Substitutions in a minibinder against an allene oxide cyclase barrel-like protein

The target is an allene oxide cyclase barrel-like domain-containing protein from Euzebyales.

Target sequence, possibly one domain of the protein: MAMAGHGGESRGQLLIVRTRGVRDAFVDVGQRGESPGDFILFEETVRDRNGGRVIGRDSVRGELALRTFTIEGTIQIFRKGKIRVASTVFGQRDNAYAVTGGTGAYKGVGGELSVFDLAGGDTLLVFDLVR

Starting binder sequence: GEGMVIFEGVPVSPEVYALLYPYRNEPVEAAIERLERELQASRDDPERRRQLKEALAALHNVEARRAQ

Structure prediction before any mutation:
């Protein structure tokens, strides 16, 4: 029979990592300067939460739309698997991305990624993963 | 800067200081570990989880600035 309400969600797994930029490229499409359709590509190392040991890598594409910015990317954790993320950014404080799937140890995951810029240029990624 | 408060040797905004106030009397590493445990324990409280994630990022940022 139907269960009482709270706690009916899938079990969560917290994964916290840092990323550090390795290379990036801005591709100016059409009109010079920032215009819709332009995109940025960047690749990063994925490191433990303290920013030390490299434990993976990511590849990210961000595209300028009319009034928004779309982002998609894949985070690989070496010897474990990959996590896919995507979102449209609607504002300056909009730092939550959907986890749209994964491979290997992350097969079947969904959930949310929260992204925080750190001093010195690293980024903190807080994955709230669910199955 | 203007209106900044010192948290464990690092200037932070008053809003960030208020967020970190519960952790003022412990080393940053211990605070981070405690926060992660609280995140794992708060699965059904979205607003608390948001605040804990912000505090976690703020503590990591304090740590990063100290290393500079």
């Amino acid at each position: 029979m139907a269960m009482a309400g709270h706690g009916g969600e899938s079990r969560g797994q917290l994964l916290i990592v840092r990323t550090r930029g390795v290379r990036d490229a801005f591709v100016d499409v059409g009109q010079r300067g920032e215009s819709p359709g332009d995109f940025i590509l960047f690749e990063e190392t994925v490191r433990d939460r303290n920013g030390g040991r490299v434990i993976g890598r990511d590849s990210v594409r961000g595209e300028l739309a009319l009034r928004t910015f779309t982002i998609e990317g894949t985070i690989q954790i070496f010897r474990k698997g990959k996590i896919r993320v995507a979102s449209t950014v609607f504002g300056q404080r909009d730092n939550a991305y959907a986890v749209t799937g994964g491979t290997g140890a992350y097969k079947g995951v969904g959930g949310e990624l929260s992204v925080f810029d750190l001093a010195g240029g690293d980024t903190l990624l807080v994955f709230d993963l669910v199955r | 800067g203007e209106g900044m408060v010192i948290f464990e040797g690092v200037p932070v905004s008053p809003e960030v200081y208020a967020l970190l106030y519960p952790y003022r009397n412990e080393p940053v590493e211990a605070a981070i570990e405690r926060l992660e445990r609280e995140l794992q324990a708060s699965r059904d409280d979205p607003e608390r989880r948001r605040q804990l994630k912000e505090a976690l990022a703020a503590l990591h940022n304090v740590e990063a600035r100290r290393a500079q």

All structures and binding effects described here are computed predictions rather than measurements.

Mutant 1. Leu56, in the binder's third helix, only grazes the target's Ile16 and Val126. What does Leu56Gln do to the starting design?

Prediction: The mutant is expected to be a much weaker binder, so the starting design remains the parent sequence. No reliable bound arrangement emerges. Although its contacts are light, leucine probably suits this nonpolar patch better than an amide that needs hydrogen-bond partners.

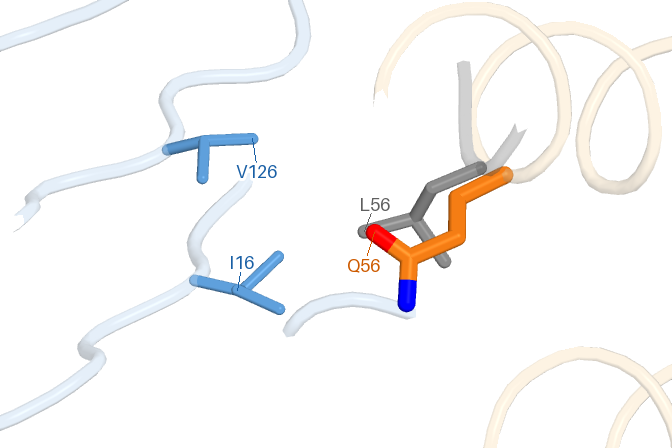
Leu56Gln overlaid on the parent's pose near target Ile16 and Val126, with the old side chain gray, the new one orange and target residues blue. Dashes in these pictures mark polar contacts in a single prediction; only those that persist from model to model count as bonds in the text.

Mutant 2. Binder Leu39, in helix 2, rests against target Leu14, while binder Arg43, in a loop, brushes target Glu9. How do Leu39Lys and Arg43Gln fare together?

Prediction: The pair scores far below the parent sequence and is dropped. The binder cannot be placed with confidence. Putting a charge against Leu14 is a plausible cause, but the two substitutions are not tested separately.

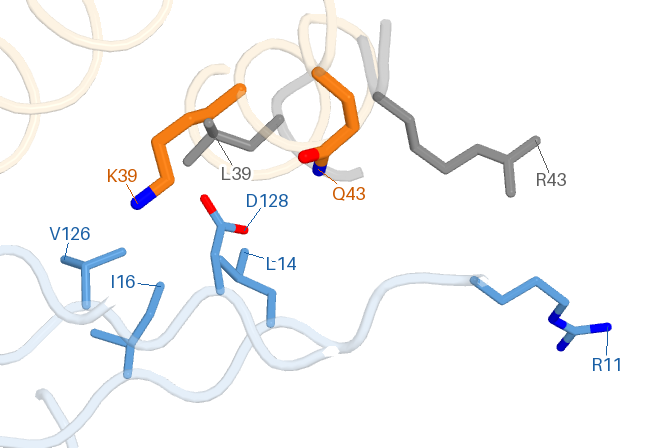
Leu39Lys and Arg43Gln overlaid on the parent's pose, with target Arg11, Leu14, Ile16, Val126 and Asp128.

Mutant 3. In binder helix 3, Lys53 lies against target Phe116, Val126 and Asp128 and forms a salt bridge with the last. Its neighbor Glu54 skims Phe116. What follows from Lys53Glu with Glu54Asn?

Prediction: This mutant underperforms badly in silico and is not kept. Its position on the target is uncertain. Repulsion between the new glutamate and Asp128 seems likely, though Glu54Asn may also contribute.

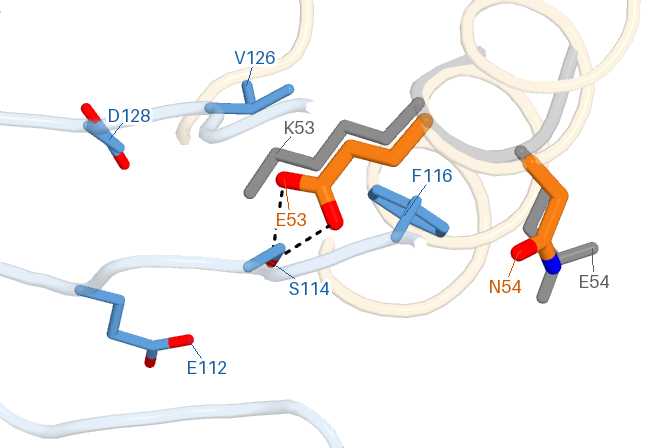
Lys53Glu and Glu54Asn with target Glu112, Ser114, Phe116, Val126 and Asp128.

Mutant 4. Lys53His puts a ring in place of the binder lysine that contacts target Phe116, Val126 and Asp128. How does it compare?

Prediction: The substitution is expected to hurt greatly, and lysine stays. No dependable complex is modelled. Histidine is shorter and mostly uncharged at neutral pH, so it probably cannot reproduce the salt bridge.

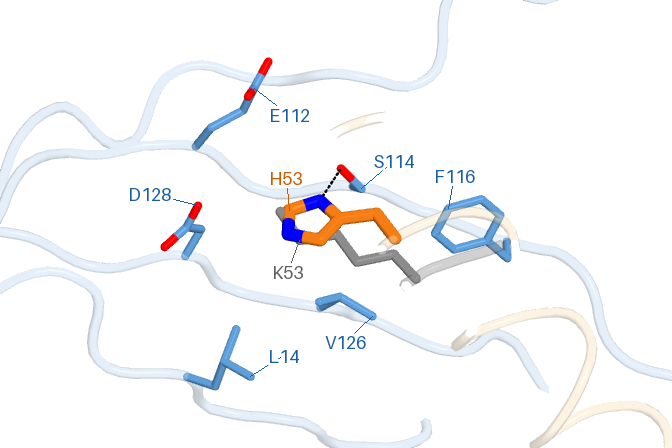
Lys53His with target Leu14, Glu112, Ser114, Phe116, Val126 and Asp128.

Mutant 5. The binder's Arg49, in helix 3, also forms a salt bridge with target Asp128. What is the effect of Arg49Asn?

Prediction: The mutant scores about level with the parent sequence, which is retained. Asn49 hardly reaches Asp128, but binder Arg43 now pairs with that aspartate. The replacement salt bridge may make up for the lost one.

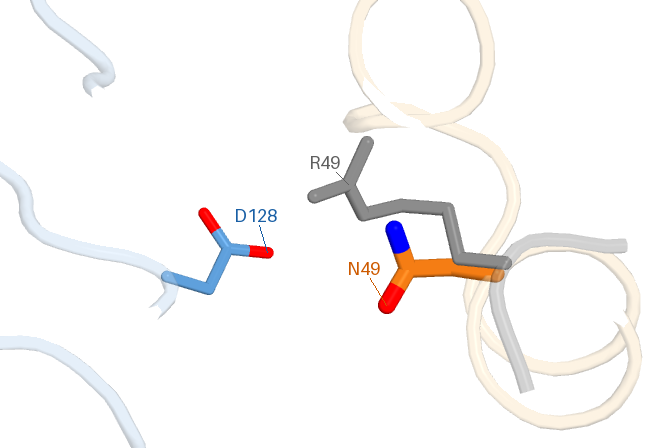
Binder substitution Arg49Asn with target Asp128.

Mutant 6. What happens when Lys53Glu alone reverses the charge of the binder residue lying against target Phe116, Val126 and Asp128?

Prediction: A much weaker binder is expected, and the parent sequence stands. There is no trustworthy pose to inspect. This substitution is damaging even without Glu54Asn, presumably because attraction to Asp128 becomes repulsion.

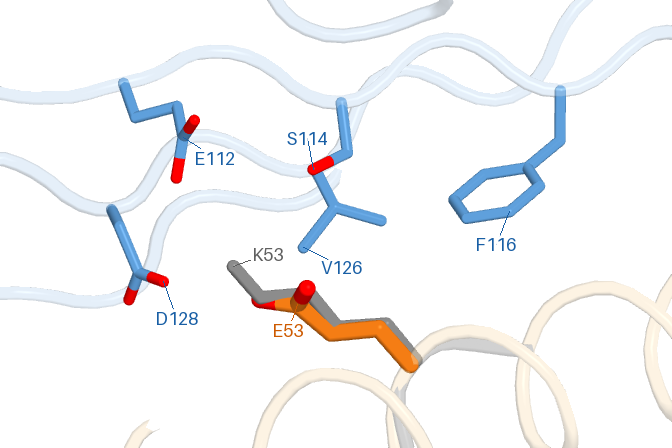
Lys53Glu overlaid on the parent's pose, with target Glu112, Ser114, Phe116, Val126 and Asp128.

Mutant 7. Lys53Asn offers a neutral amide where the binder's lysine meets target Phe116, Val126 and Asp128. How does this one fare?

Prediction: It scores far below the parent sequence and is discarded. The binding geometry is again unresolved. Since asparagine brings no negative charge, losing lysine's charge or reach appears to be costly in itself.

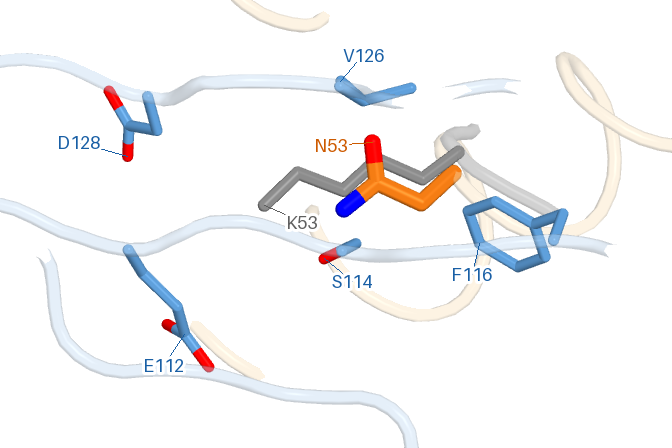
Lys53Asn with target Glu112, Ser114, Phe116, Val126 and Asp128.

Mutant 8. Binder Glu36, in helix 2, touches target Ile16 and forms a salt bridge with the target's Arg49. Binder Ala57, in helix 3, sits against target Phe116. What do Glu36Lys and Ala57Gly do together?

Prediction: The mutant strongly outperforms the parent sequence in silico and replaces it. Lys36 contacts target Leu14 and Ile16, though it lies near the like charge of target Arg49. Gly57 only skims target Phe116, Leu118 and Leu124. Elsewhere, binder Leu56 settles against target Ile16 and Val126, binder Lys53 loses its packing with Phe116 and Val126, and binder Glu63 loses its salt bridge to target Arg18. Removing alanine's methyl group may let the helix seat differently, but this mutant alone cannot divide the credit.

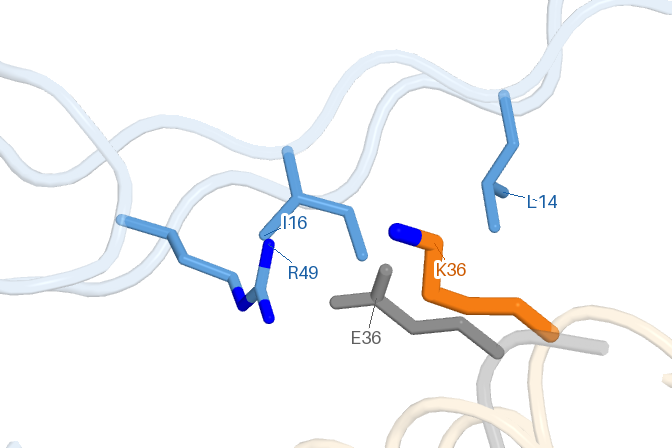
Glu36Lys with target Leu14, Ile16 and Arg49.

Mutant 9. In binder helix 3, Leu56 now lies against target Ile16 and Val126, and Arg65 against target Ala119. What comes of Leu56Asp with Arg65Leu?

Prediction: The pair is expected to hurt severely and is not carried forward. No convincing placement is found. Burying a carboxylate among nonpolar residues is the likelier problem, in line with Leu56Gln, although Arg65Leu could share the blame.

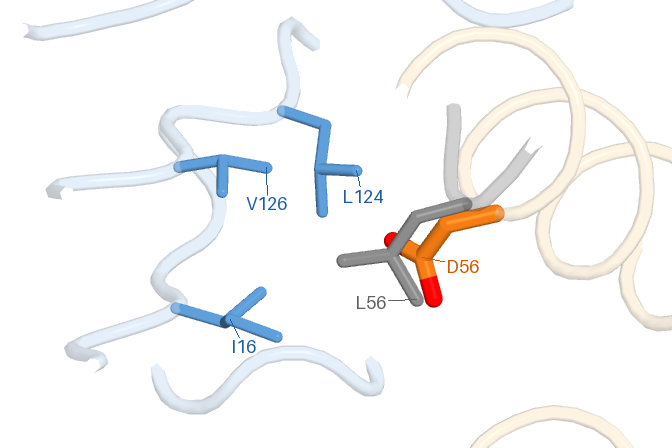
Leu56Asp overlaid on the parent's pose, with target Ile16, Leu124 and Val126.

Mutant 10. Binder Lys36 touches target Leu14 and Ile16, close to target Arg49. What does Lys36Glu, a return to the original residue, change?

Prediction: Binding is expected to be about the same, and the parent sequence keeps Lys36. Glu36 touches both nonpolar residues and restores the salt bridge to target Arg49, while binder Leu56 loses its packing against Ile16. This mutant differs from the starting design only by Ala57Gly, which points to glycine as the source of the gain in mutant 8.

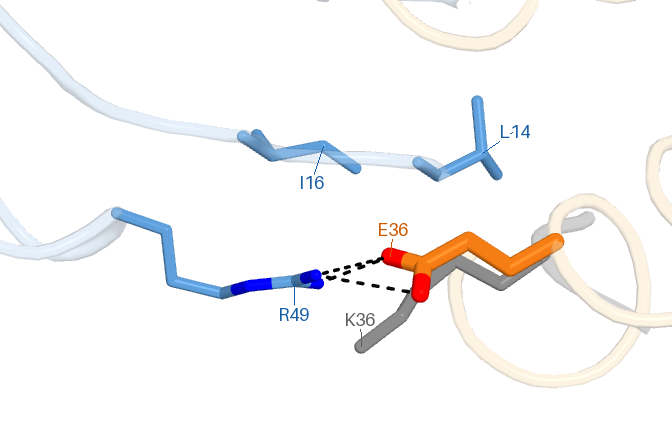
Lys36Glu with target Leu14, Ile16 and Arg49.

Mutant 11. Ala64, late in binder helix 3, makes glancing contact with target Arg18, Leu118 and Ala119. How does the larger side chain of Ala64Leu fare?

Prediction: The mutant underperforms in silico, so alanine stays. Leu64 rests against Arg18 and Ala119, and binder Asn61 gains a hydrogen bond to the backbone of target Asp117. These added contacts do not explain the decline.

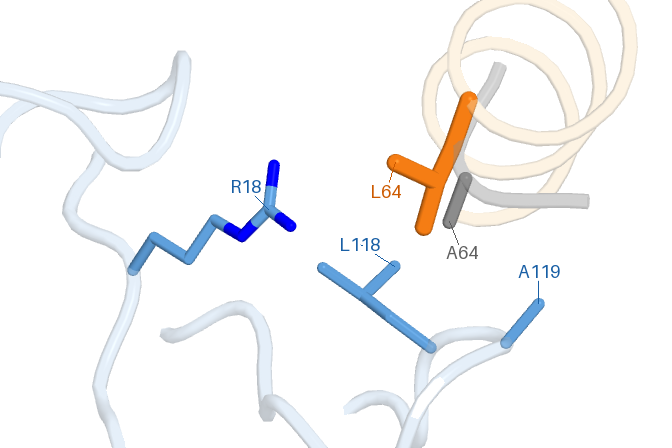
Ala64Leu with target Arg18, Leu118 and Ala119.

Mutant 12. In the current parent sequence, Lys53 forms salt bridges with target Glu112 and Asp128. What does Lys53Ser do?

Prediction: The mutant is expected to be a far weaker binder and is set aside. Ser53 makes only faint contact with target Ser114 and Phe116, and both salt bridges are gone. A short, neutral side chain apparently cannot serve this acidic patch.

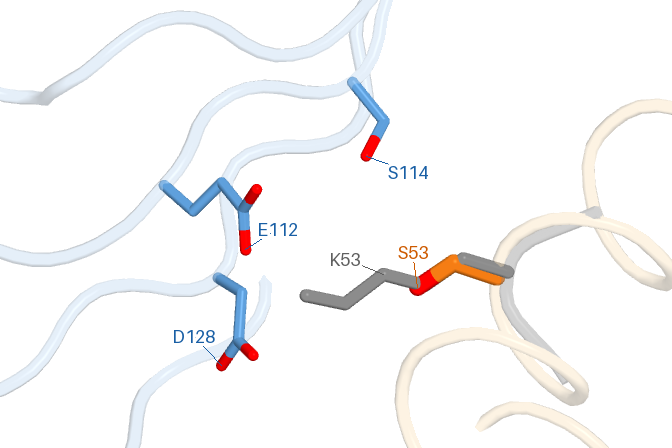
Lys53Ser with target Glu112, Ser114 and Asp128.

Mutant 13. Binder Gly57 lightly touches the hydrophobic target residues Phe116, Leu118 and Leu124. What is the effect of Gly57Leu?

Prediction: The mutant scores far below the parent sequence, and glycine is kept. No bound pose can be trusted. Leucine matches the patch chemically, but there is probably too little room for it, consistent with glycine doing better than even alanine.

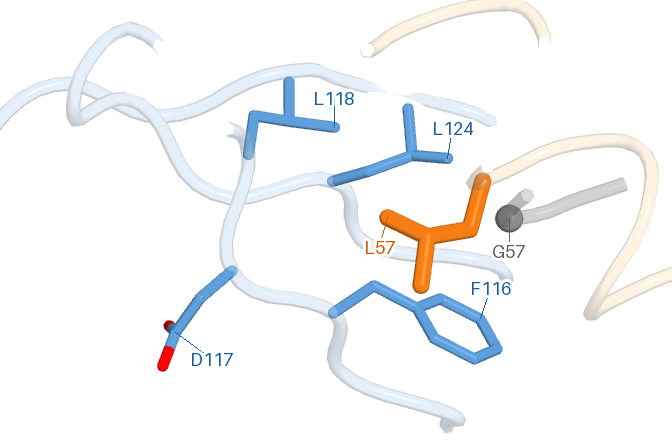
Gly57Leu with target Phe116, Asp117, Leu118 and Leu124.

Mutant 14. His60, in binder helix 3, leans on the target's Arg49 and Leu124. What happens when His60Phe exchanges one ring for another?

Prediction: The substitution is expected to help, and this mutant becomes the parent sequence. Phe60 keeps both contacts and adds target Ile16, while binder Leu56 loses its packing against target Val126. The larger, nonpolar ring probably covers the hydrophobic surface of Ile16 and Leu124 better than histidine does.

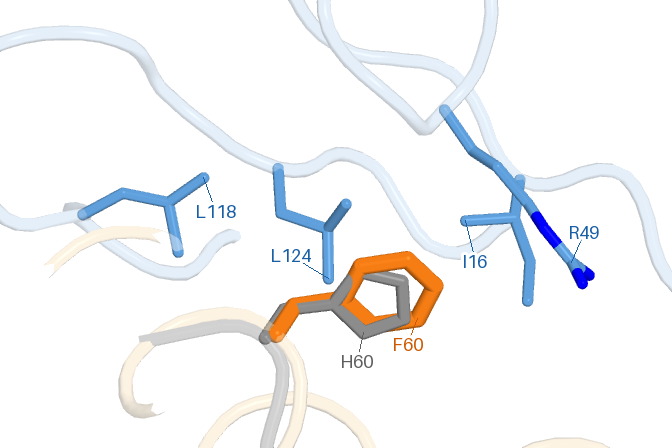
His60Phe with target Ile16, Arg49, Leu118 and Leu124.

Mutant 15. In binder helix 3, Gln51 has no lasting contact with the target, and Ala64 now rests on target Ala119. How do Gln51Asn and Ala64Val fare together?

Prediction: A weaker binder is expected, and neither substitution is kept. Asn51 stays out of the interface, while Val64 meets target Leu118 and Ala119. Binder Asn61 gains a hydrogen bond to the backbone of target Asp117, but binder Arg65 and Gln68 lose their packing against Ala119. Bulk at position 64 may shift the end of the helix. Both new residues also favor helices less than those they replace, so either could contribute.

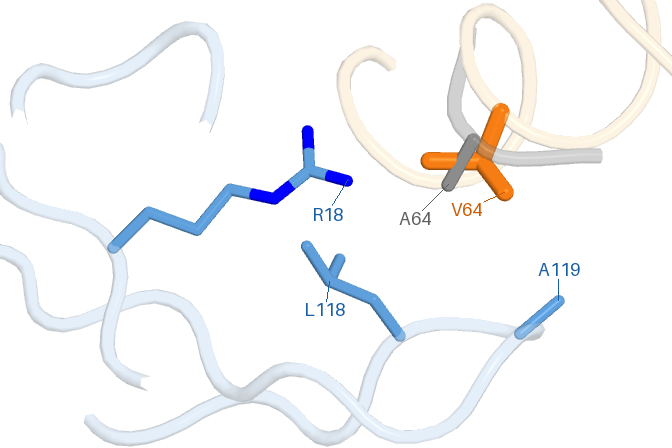
Ala64Val with target Arg18, Leu118 and Ala119.

Mutant 16. Binder Lys53 pairs with target Glu112 and Asp128, and binder Ala64 touches target Ala119. What results from Lys53Arg with Ala64Arg?

Prediction: The mutant underperforms by a wide margin in silico and is dropped. Its placement is unreliable. Arginine preserves the charge at position 53 but may have an unsuitable shape, and at position 64 it may be too bulky. The two effects cannot be separated here.

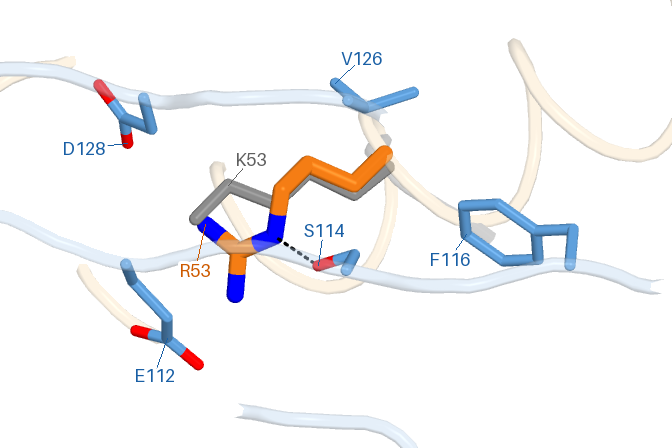
Lys53Arg with target Glu112, Ser114, Phe116, Val126 and Asp128.

Mutant 17. Glu33, in binder helix 2, forms a salt bridge with the target's Arg49. What does Glu33His do?

Prediction: The mutant scores below the parent sequence, so glutamate stays. His33 makes no persistent contact with the target, and the lost charge pair is the likely cost.

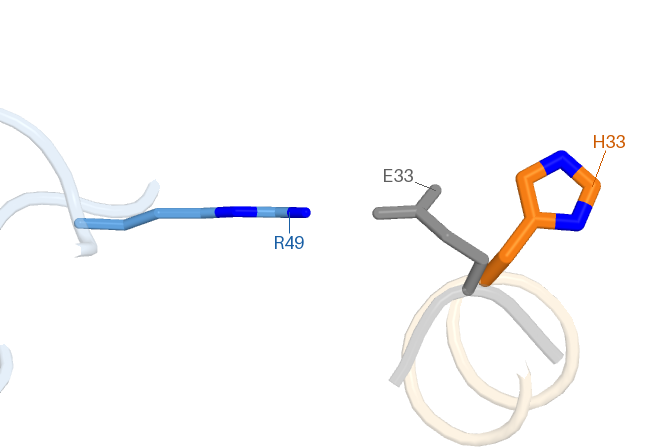
Glu33His with target Arg49.

The best design overall is mutant 14, which carries Glu36Lys, Ala57Gly and His60Phe. Its interface is modelled with confidence, and it is expected to be a much stronger binder than the starting design.

Final binder sequence: GEGMVIFEGVPVSPEVYALLYPYRNEPVEAAIERLKRELQASRDDPERRRQLKEALGALFNVEARRAQ

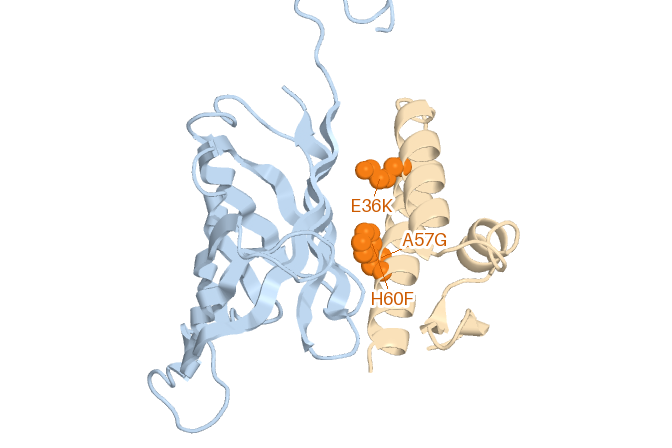
The whole final complex, with the target pale blue, the binder pale orange and the side chains that differ from the start as orange spheres.

The predictions favor a binder whose third helix lies against the target's strands. They call for lysine at binder position 53, reaching target Glu112 and Asp128, and glycine at 57, facing target Phe116, Leu118 and Leu124. They also favor a nonpolar leucine at binder position 56, phenylalanine at 60 against target Ile16, Arg49 and Leu124, and a small alanine at 64 beside target Ala119.

In binder helix 2, the predictions favor glutamate at 33 to pair with target Arg49 and, less certainly, leucine at 39 against target Leu14. Binder position 36 accepts lysine or glutamate, and binder position 49 tolerates asparagine, at least with Arg43 nearby. Binder Asn61 hydrogen-bonds to the backbone of target Ala119, but its importance is untested.

The binder changes predicted to be worth avoiding are neutral or acidic residues at 53, polar residues at 56, added bulk at 57 or 64, and loss of the negative charge at 33.